Nanobody design against a mycobacterial amidase

The surface covered by the binder is made mostly of loops, together with a short strand and the N-terminal stretch of the target. It offers small and nonpolar side chains, exposed backbone and an acidic patch. The target is an amidase from Mycobacterium sp. 852002-40037_SCH5390672, possibly just one domain of it, and the binder is a 124-residue nanobody. All structures and binding outcomes here are computed predictions, not experimental measurements.

Target sequence: MLRKQPAAVLAVSVLLLAACSQSRPVATTAAPTTAMSTAPAAPVHGNQVAIDGFAFEPASVTVAAGTTVTWTNRDEEPHTVAASDGSFHSPGMGTGATFAHTFSTAGTFDYVCSIHPMMRGTVVVTG

Starting nanobody: QVQLVESGGGLVQPGGSLRLSCAASGFISRIYYMAWFRQAPGKEREGVSWLGLRTGRTTYVDSVKDRFTISRHNANNTVYLQMNMLKPEDTAIYYCAAIEFESGSPYFDFSMYWGQGTQVTVSS

Predicted complex (target, then binder):
Amino acid sequence: MLRKQPAAVLAVSVLLLAACSQSRPVATTAAPTTAMSTAPAAPVHGNQVAIDGFAFEPASVTVAAGTTVTWTNRDEEPHTVAASDGSFHSPGMGTGATFAHTFSTAGTFDYVCSIHPMMRGTVVVTG
Amino acid sequence: QVQLVESGGGLVQPGGSLRLSCAASGFISRIYYMAWFRQAPGKEREGVSWLGLRTGRTTYVDSVKDRFTISRHNANNTVYLQMNMLKPEDTAIYYCAAIEFESGSPYFDFSMYWGQGTQVTVSS
């Protein structure tokens, strides 16, 4: 018997925590609304992450609290952005898809592609 | 709607080889990846290798690069994992997985289908 594990479409990704980290808000076919930043403007420089060659580039980004970070998938293969602590999870991201999340609280946020968990990244948020 | 059956596991000595097979059946037209995961005793399930069914692109975790090869046989919808130079740390239950995405949009849920697993034991 097959087990089906729908990936949580987050993300809206943006919204709420999944109770189950392997699924998640099967949120939307649309970009998450929290991808639209409502936080005070922070410098946009250094807050973009490409997904390219099965890697997050840069693998670590440092931003001030209140910054929105945007991921863009440049691979032909689909990927996700999934926080290890469950605090955000993108939907499946096809080629050219974007996902954004606003980091309101200082901390270190590790994430992976939930399809390819060896793909790792980190957002360091300074207060 | 997708069924996956693994076979080919067994007991092998260090340095040996095994070939795992995963026969896929059912409605497979929306499957983007076939993959192998493994779960060692007392550890979380981890990815091993992925095959993009539309692109043919293969990906491996570093610990198995140059030892494992994922491939497919289109005629019978079977994906293989050739495992060479096996080490005791490769001991695990190996699971076949299929990853389904909706076609035609960059923003989708995806679903993972899992087989039942096949045991690989590497010991002298």
């Amino acid at each position: 018997m097959l087990r089906k594990q729908p990936a949580a479409v987050l993300a809206v990704s943006v919204l709420l925590l999944a109770a189950c980290s392997q699924s998640r808000p099967v949120a939307t076919t649309a970009a998450p609304t929290t991808a639209m930043s409502t936080a005070p403007a922070a410098p946009v420089h250094g807050n973009q992450v490409a997904i390219d060659g099965f890697a997050f580039e840069p693998a670590s980004v440092t931003v001030a609290a209140g910054t929105t970070v945007t991921w863009t998938n440049r691979d032909e293969e689909p990927h996700t952005v999934a926080a290890s602590d469950g605090s955000f999870h993108s939907p499946g991201m096809g080629t050219g898809a974007t996902f954004a999340h606003t980091f309101s609280t200082a901390g270190t946020f590790d994430y992976v592609c939930s399809i390819h968990p060896m793909m790792r990244g980190t957002v360091v948020v300074t207060g | 709607q997708v069924q996956l059956v693994e076979s080919g596991g067994g007991l092998v000595q260090p340095g040996g080889s095994l070939r795992l097979s995963c026969a896929a059946s059912g409605f497979i037209s929306r499957i983007y990846y076939m993959a192998w995961f493994r779960q060692a005793p007392g550890k979380e399930r981890e990815g091993v290798s992925w095959l993009g069914l539309r692109t043919g692109r293969t990906t491996y975790v570093d610990s198995v690069k140059d030892r494992f090869t994922i491939s497919r046989h289109n005629a019978n919808n079977t994906v293989y994992l050739q495992m060479n130079m096996l080490k005791p740390e490769d001991t695990a239950i190996y699971y076949c997985a299929a990853i389904e995405f909706e076609s035609g949009s960059p923003y989708f849920d995806f679903s993972m289908y899992w087989g039942q697993g096949t045991q690989v034991t590497v010991s002298s």

Numbering runs sequentially along each chain and follows no antibody scheme. Each round makes substitutions in the parent, the best nanobody so far, and is judged against it.

Round 1. The substitutions are W50H+D109S. In CDR2, W50 lies against target I115, H116, P117 and M118 and hydrogen-bonds to the I115 backbone, while D109 in CDR3 has no lasting contact. The modelled interface deteriorates, and the parent stays. H50 touches target F54 and hydrogen-bonds to H116 but gives up the rest of the loop, and S109 finds no partner. Binder T59, P106 and Y107 also lose contacts. The smaller ring is the likely cause, although this round cannot separate the two changes.

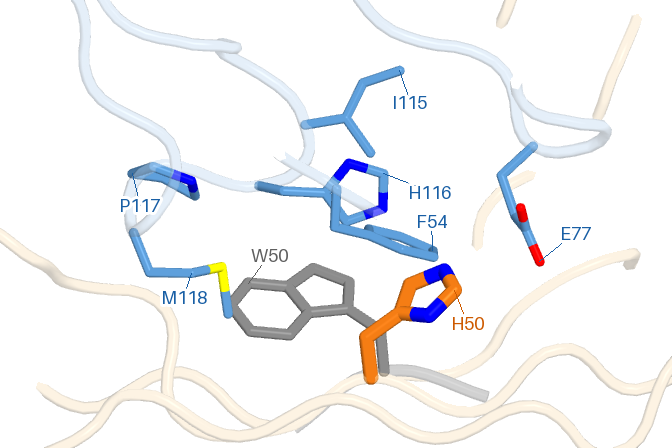
W50H beside target F54 and I115 to M118, with the old side chain in gray, the new one in orange and target residues in blue. The close-ups each come from a single predicted structure, whose polar contacts are dashed; the discussion ignores those that don't recur across predictions.

Round 2. Y33I replaces a CDR1 tyrosine that contacts target E77, P78, I115 and H116 and hydrogen-bonds to the P78 backbone. The substitution is expected to enhance affinity and is carried forward. I33 touches only P78, while binder F110 gains a contact with target G92. The shorter contact list does not explain the gain; perhaps a compact side chain lets neighbouring loops settle better.

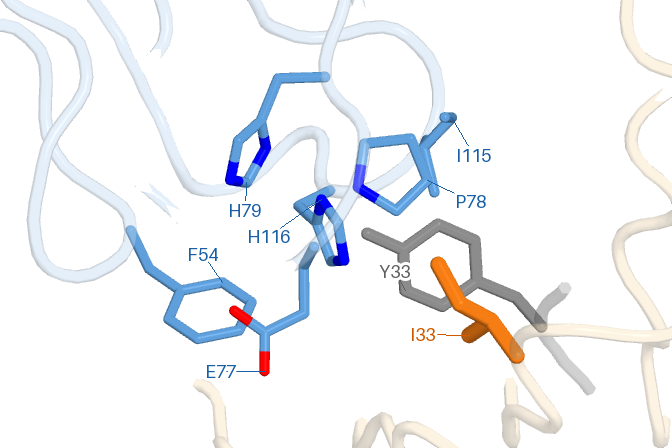
Y33I with target E77, P78, H79, I115 and H116.

Round 3. F110V changes a CDR3 phenylalanine resting on target T80, G92 and I115. The modelled interaction gets stronger, so this design becomes the parent. V110 keeps the I115 contact and forms a backbone-to-backbone hydrogen bond with target A7. Valine favors an extended backbone, which may help it pair with the target's N-terminal stretch.

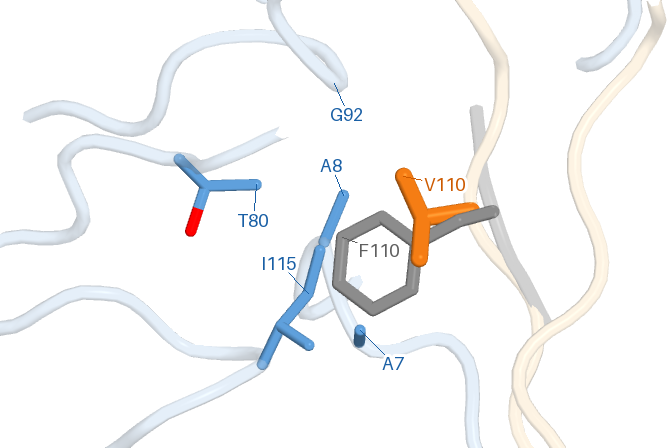
F110V near target A7, T80, G92 and I115, with the old binder superimposed on the new pose.

Round 4. W50N exchanges the tryptophan that covers target H116, P117 and M118 and bonds to the I115 backbone. This is predicted to be harmful and is dropped. N50 reaches only H116. Like histidine, asparagine can donate a hydrogen bond, but it probably lacks the reach and broad nonpolar face with which tryptophan spans this loop.

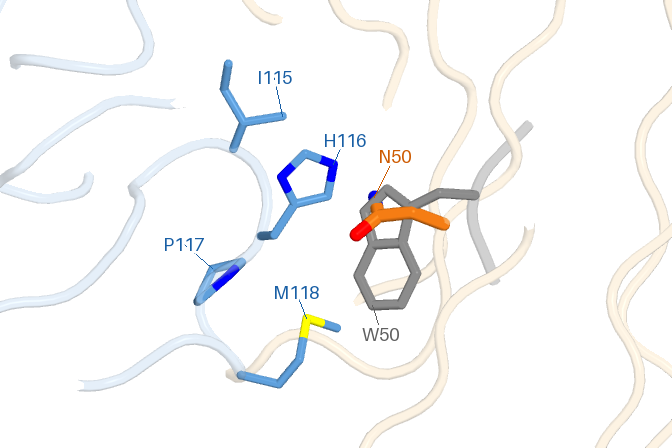
W50N against target I115, H116, P117 and M118.

Round 5. T59W enlarges a CDR2 residue that sits against target F54 and M118. The modelled interface deteriorates sharply, and T59 is retained. The prediction no longer places the nanobody reliably, so there are no new contacts to interpret. One plausible explanation is that a space suited to threonine cannot hold an indole ring.

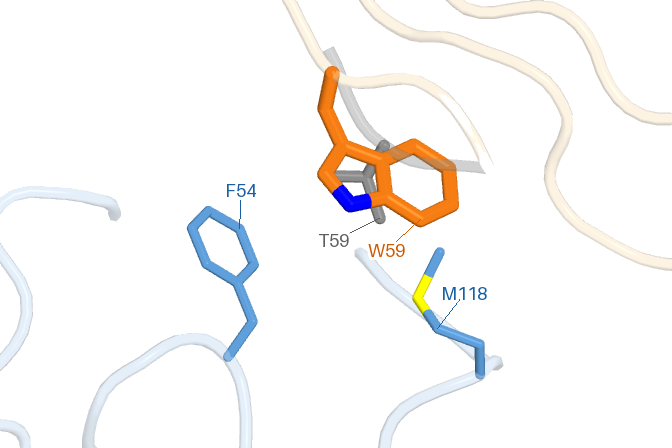
T59W with target F54 and M118.

Round 6. Y107E puts an acid in CDR3, where tyrosine touches target P91, A97 and T98 and hydrogen-bonds to the T98 backbone. The substitution is predicted to be harmless but no real help, and the parent stands. The binder shifts, E107 only grazes target P6, A7 and A8, and binder P106 loses its backbone bond to target G94. These losses cost little, which suggests that the interface rests mainly on other positions.

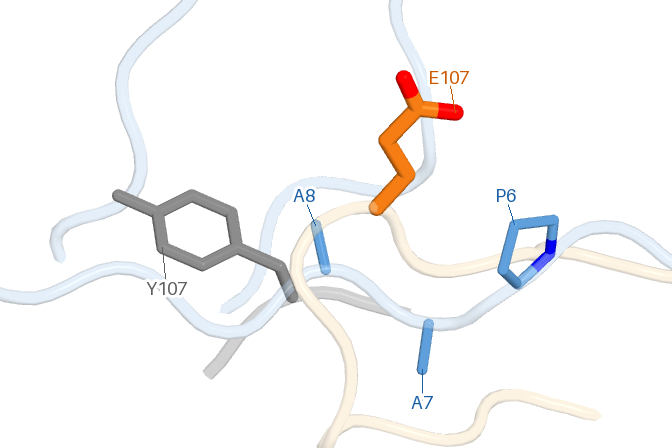
Y107E near target P6, A7 and A8, with the old binder overlaid on the new pose.

Round 7. I33L+I99R alters both CDR1 and CDR3. Binder I33 rests on target P78, and I99 just brushes target I115. The pair is expected to reduce affinity greatly and is discarded. No dependable binding arrangement emerges. A charge beside nonpolar I115 could be costly, as could leucine's different branching beside P78, but neither change is tested alone.

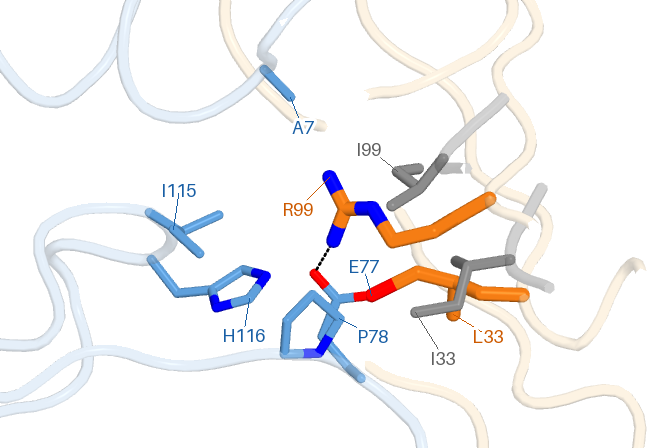
I33L+I99R with target E77, P78, I115 and H116.

Round 8. D109S now appears by itself, at a CDR3 position with no persistent target contact. The modelled interaction is essentially unchanged, so the parent keeps D109. Serine also stays free of the target. Although the parent has changed since round 1, this points to W50H as the source of that earlier loss.

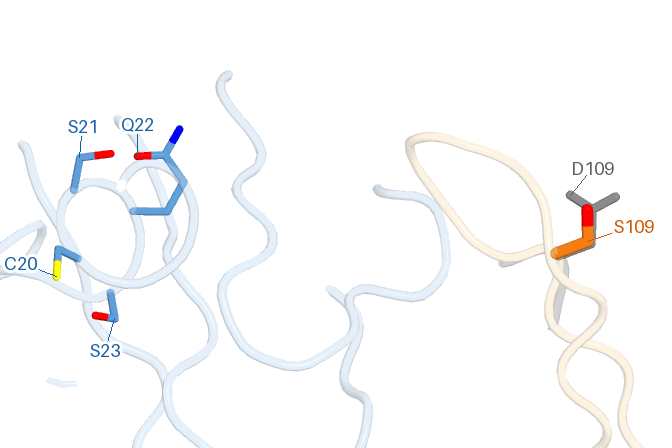
D109S with target C20, S21, Q22 and S23.

Round 9. Y107R replaces the tyrosine on target P91, A97 and T98 with a basic residue. Predicted affinity stays about level, and the substitution is not adopted. R107 holds no steady contact, binder P106 again loses its bond to target G94, and binder F101 picks up target G92. Since either charge is tolerated, the tyrosine seems dispensable despite its many partners.

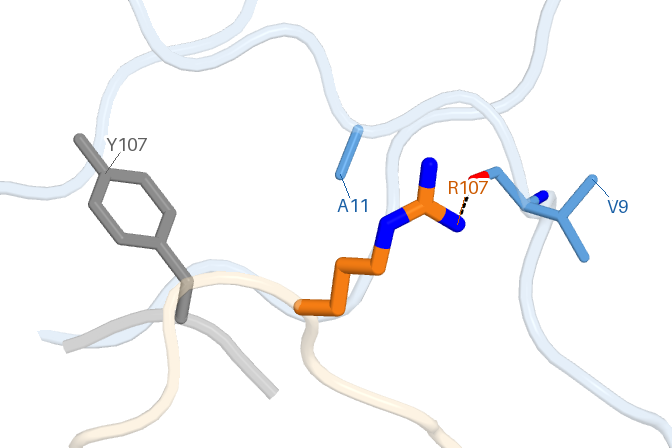
Y107R near target V9 and A11, with the old binder superimposed on the new pose.

Round 10. I99Y introduces an aromatic ring where the CDR3 isoleucine scarcely reaches target I115. It is expected to help and joins the parent. Y99 presses against I115 and hydrogen-bonds to its backbone. The longer, uncharged side chain probably fills space that isoleucine leaves open.

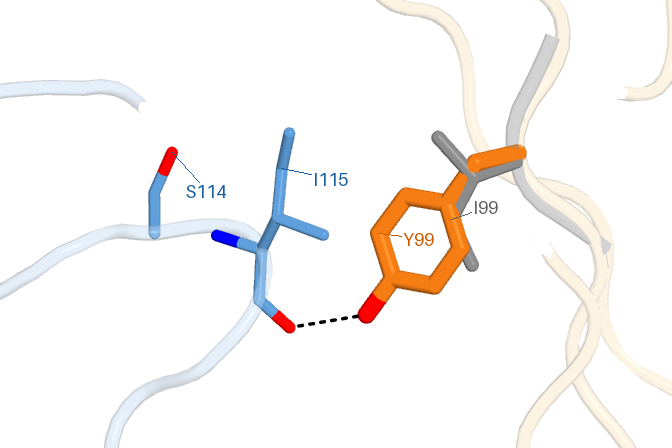
I99Y beside target S114 and I115, with the old binder overlaid on the new pose.

Round 11. Y99F+P106A removes the hydroxyl from the tyrosine bonded to target I115, and replaces a CDR3 proline that touches target A97 and pairs its backbone with G94. The modelled interface holds about steady, and neither substitution is kept. The binder shifts, but F99 still lies on I115 and A106 preserves both of proline's interactions. Unless the changes offset each other, the ring at 99 likely matters more than its hydrogen bond, and 106 does not require proline.

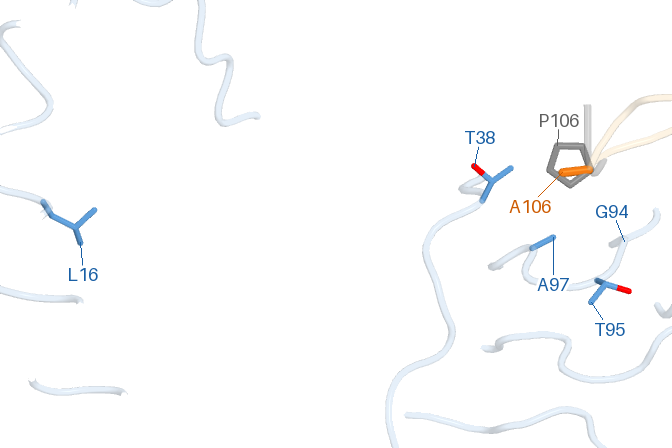
P106A with target G94, T95 and A97.

Round 12. S103G removes a CDR3 side chain that has no regular partner on the target. The modelled interface improves, giving a new parent. G103 makes no contact either, but binder I33 and W50 now lie against target I115, and binder P106 against target G94, while binder Y107 stops packing against target T98. The effect appears indirect: glycine allows backbone angles that may let CDR3 seat more closely.

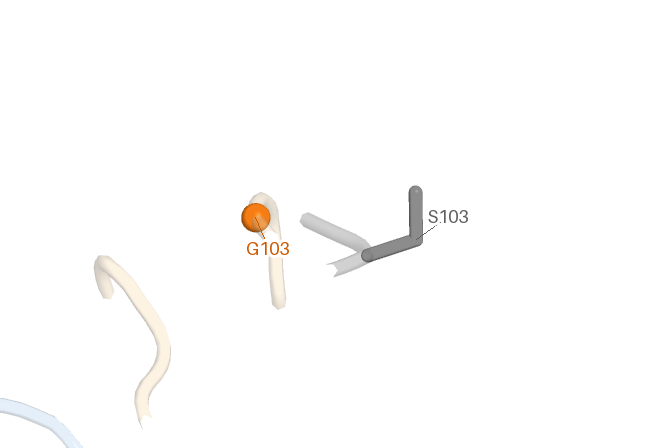
S103G, with no target residue near enough to be drawn.

Round 13. F101R changes the CDR3 phenylalanine that bridges target P78 and I115. This is expected to hurt badly, and the parent is unchanged. R101 finds no stable partner, and the contacts gained in round 12 disappear. Binder Y32 and F108 take up contact with target P78, evidently without compensating. A flexible, charged side chain is probably a poor match for these nonpolar residues.

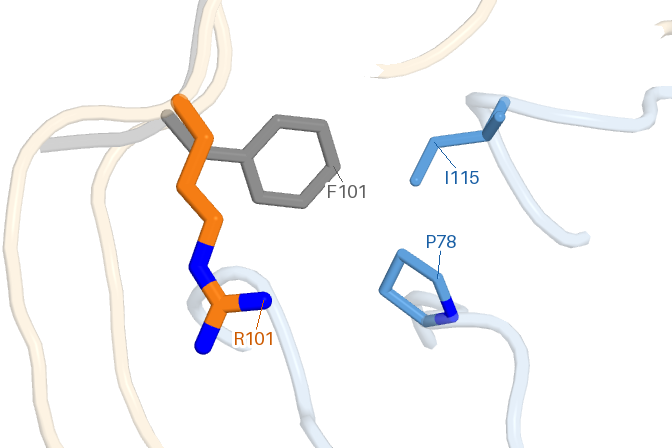
F101R with target P78 and I115.

Round 14. F101N puts a small, neutral amide in place of the same ring on target P78 and I115. The modelled interaction gets much weaker, so F101 stays. N101 makes no lasting contact and the binder moves, with its I33 and W50 leaving target I115 and its T55 no longer packing against target E77. Charge alone therefore seems not to explain round 13, since both variants lose the nonpolar ring.

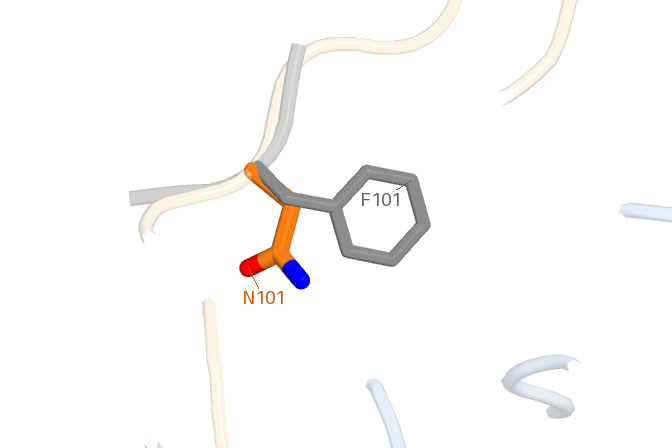
F101N with the old binder superimposed on the new pose and no target residue close enough to show.

Round 15. In R57S+P106L, the CDR2 arginine lies against target F54 and E77, and the CDR3 proline touches target G94 and A97, with a backbone bond to G94. Together the substitutions are predicted to be helpful, and both are kept. S57 touches only E77, and L106 retains the G94 bond and the A97 contact. Binder F108 gains target P78 and M93, and binder V110 regains target I115 as binder I33 loses it. CDR3 may be fitting more snugly, but neither substitution can be credited alone.

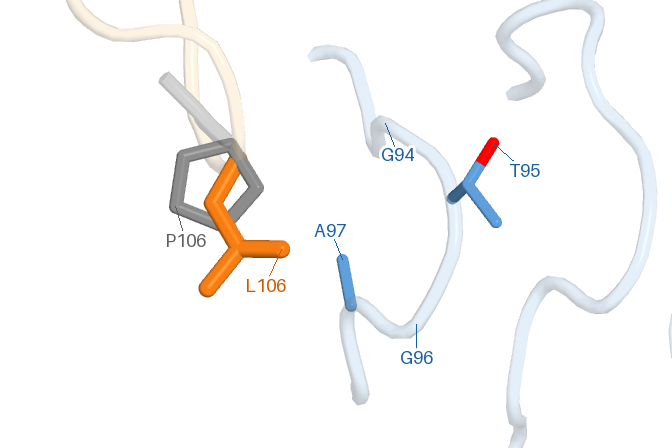
P106L beside target G94, T95, G96 and A97, with the old binder overlaid on the new pose.

The best design overall is Y33I+R57S+I99Y+S103G+P106L+F110V. Its interface is modelled with confidence, and its predicted binding is far better than that of the starting nanobody.

Final nanobody: QVQLVESGGGLVQPGGSLRLSCAASGFISRIYIMAWFRQAPGKEREGVSWLGLRTGSTTYVDSVKDRFTISRHNANNTVYLQMNMLKPEDTAIYYCAAYEFEGGSLYFDVSMYWGQGTQVTVSS

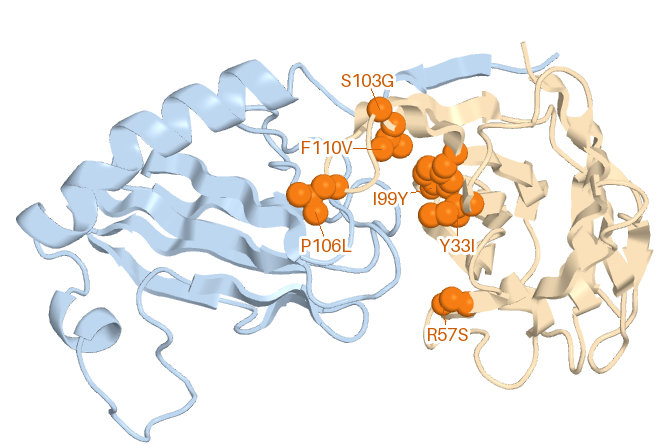
The final complex, with the target in pale blue, the binder in pale orange and side chains that differ from the start as orange spheres.

For this target, the predictions favor aromatic cover over P78 and the loop from I115 to M118. On the binder, that means tryptophan at 50, phenylalanine at 101 and an aromatic ring at 99. Around these they favor compact residues: isoleucine at 33, threonine at 59, valine at 110 and glycine at 103.

Backbone pairing appears to support this core, with binder L106, F108, V110 and M112 bonding to target G94, G92, A7 and Q5, respectively. Binder T55 adds a hydrogen bond to target E77, and binder E100 a salt bridge to target K4, though neither position is varied. Serine at 57 and leucine at 106 are supported only as a pair, while 107 and 109 tolerate the changes tried. The predictions argue against polar or charged replacements at 50 and 101, a bulky ring at 59, and leucine at 33 combined with arginine at 99.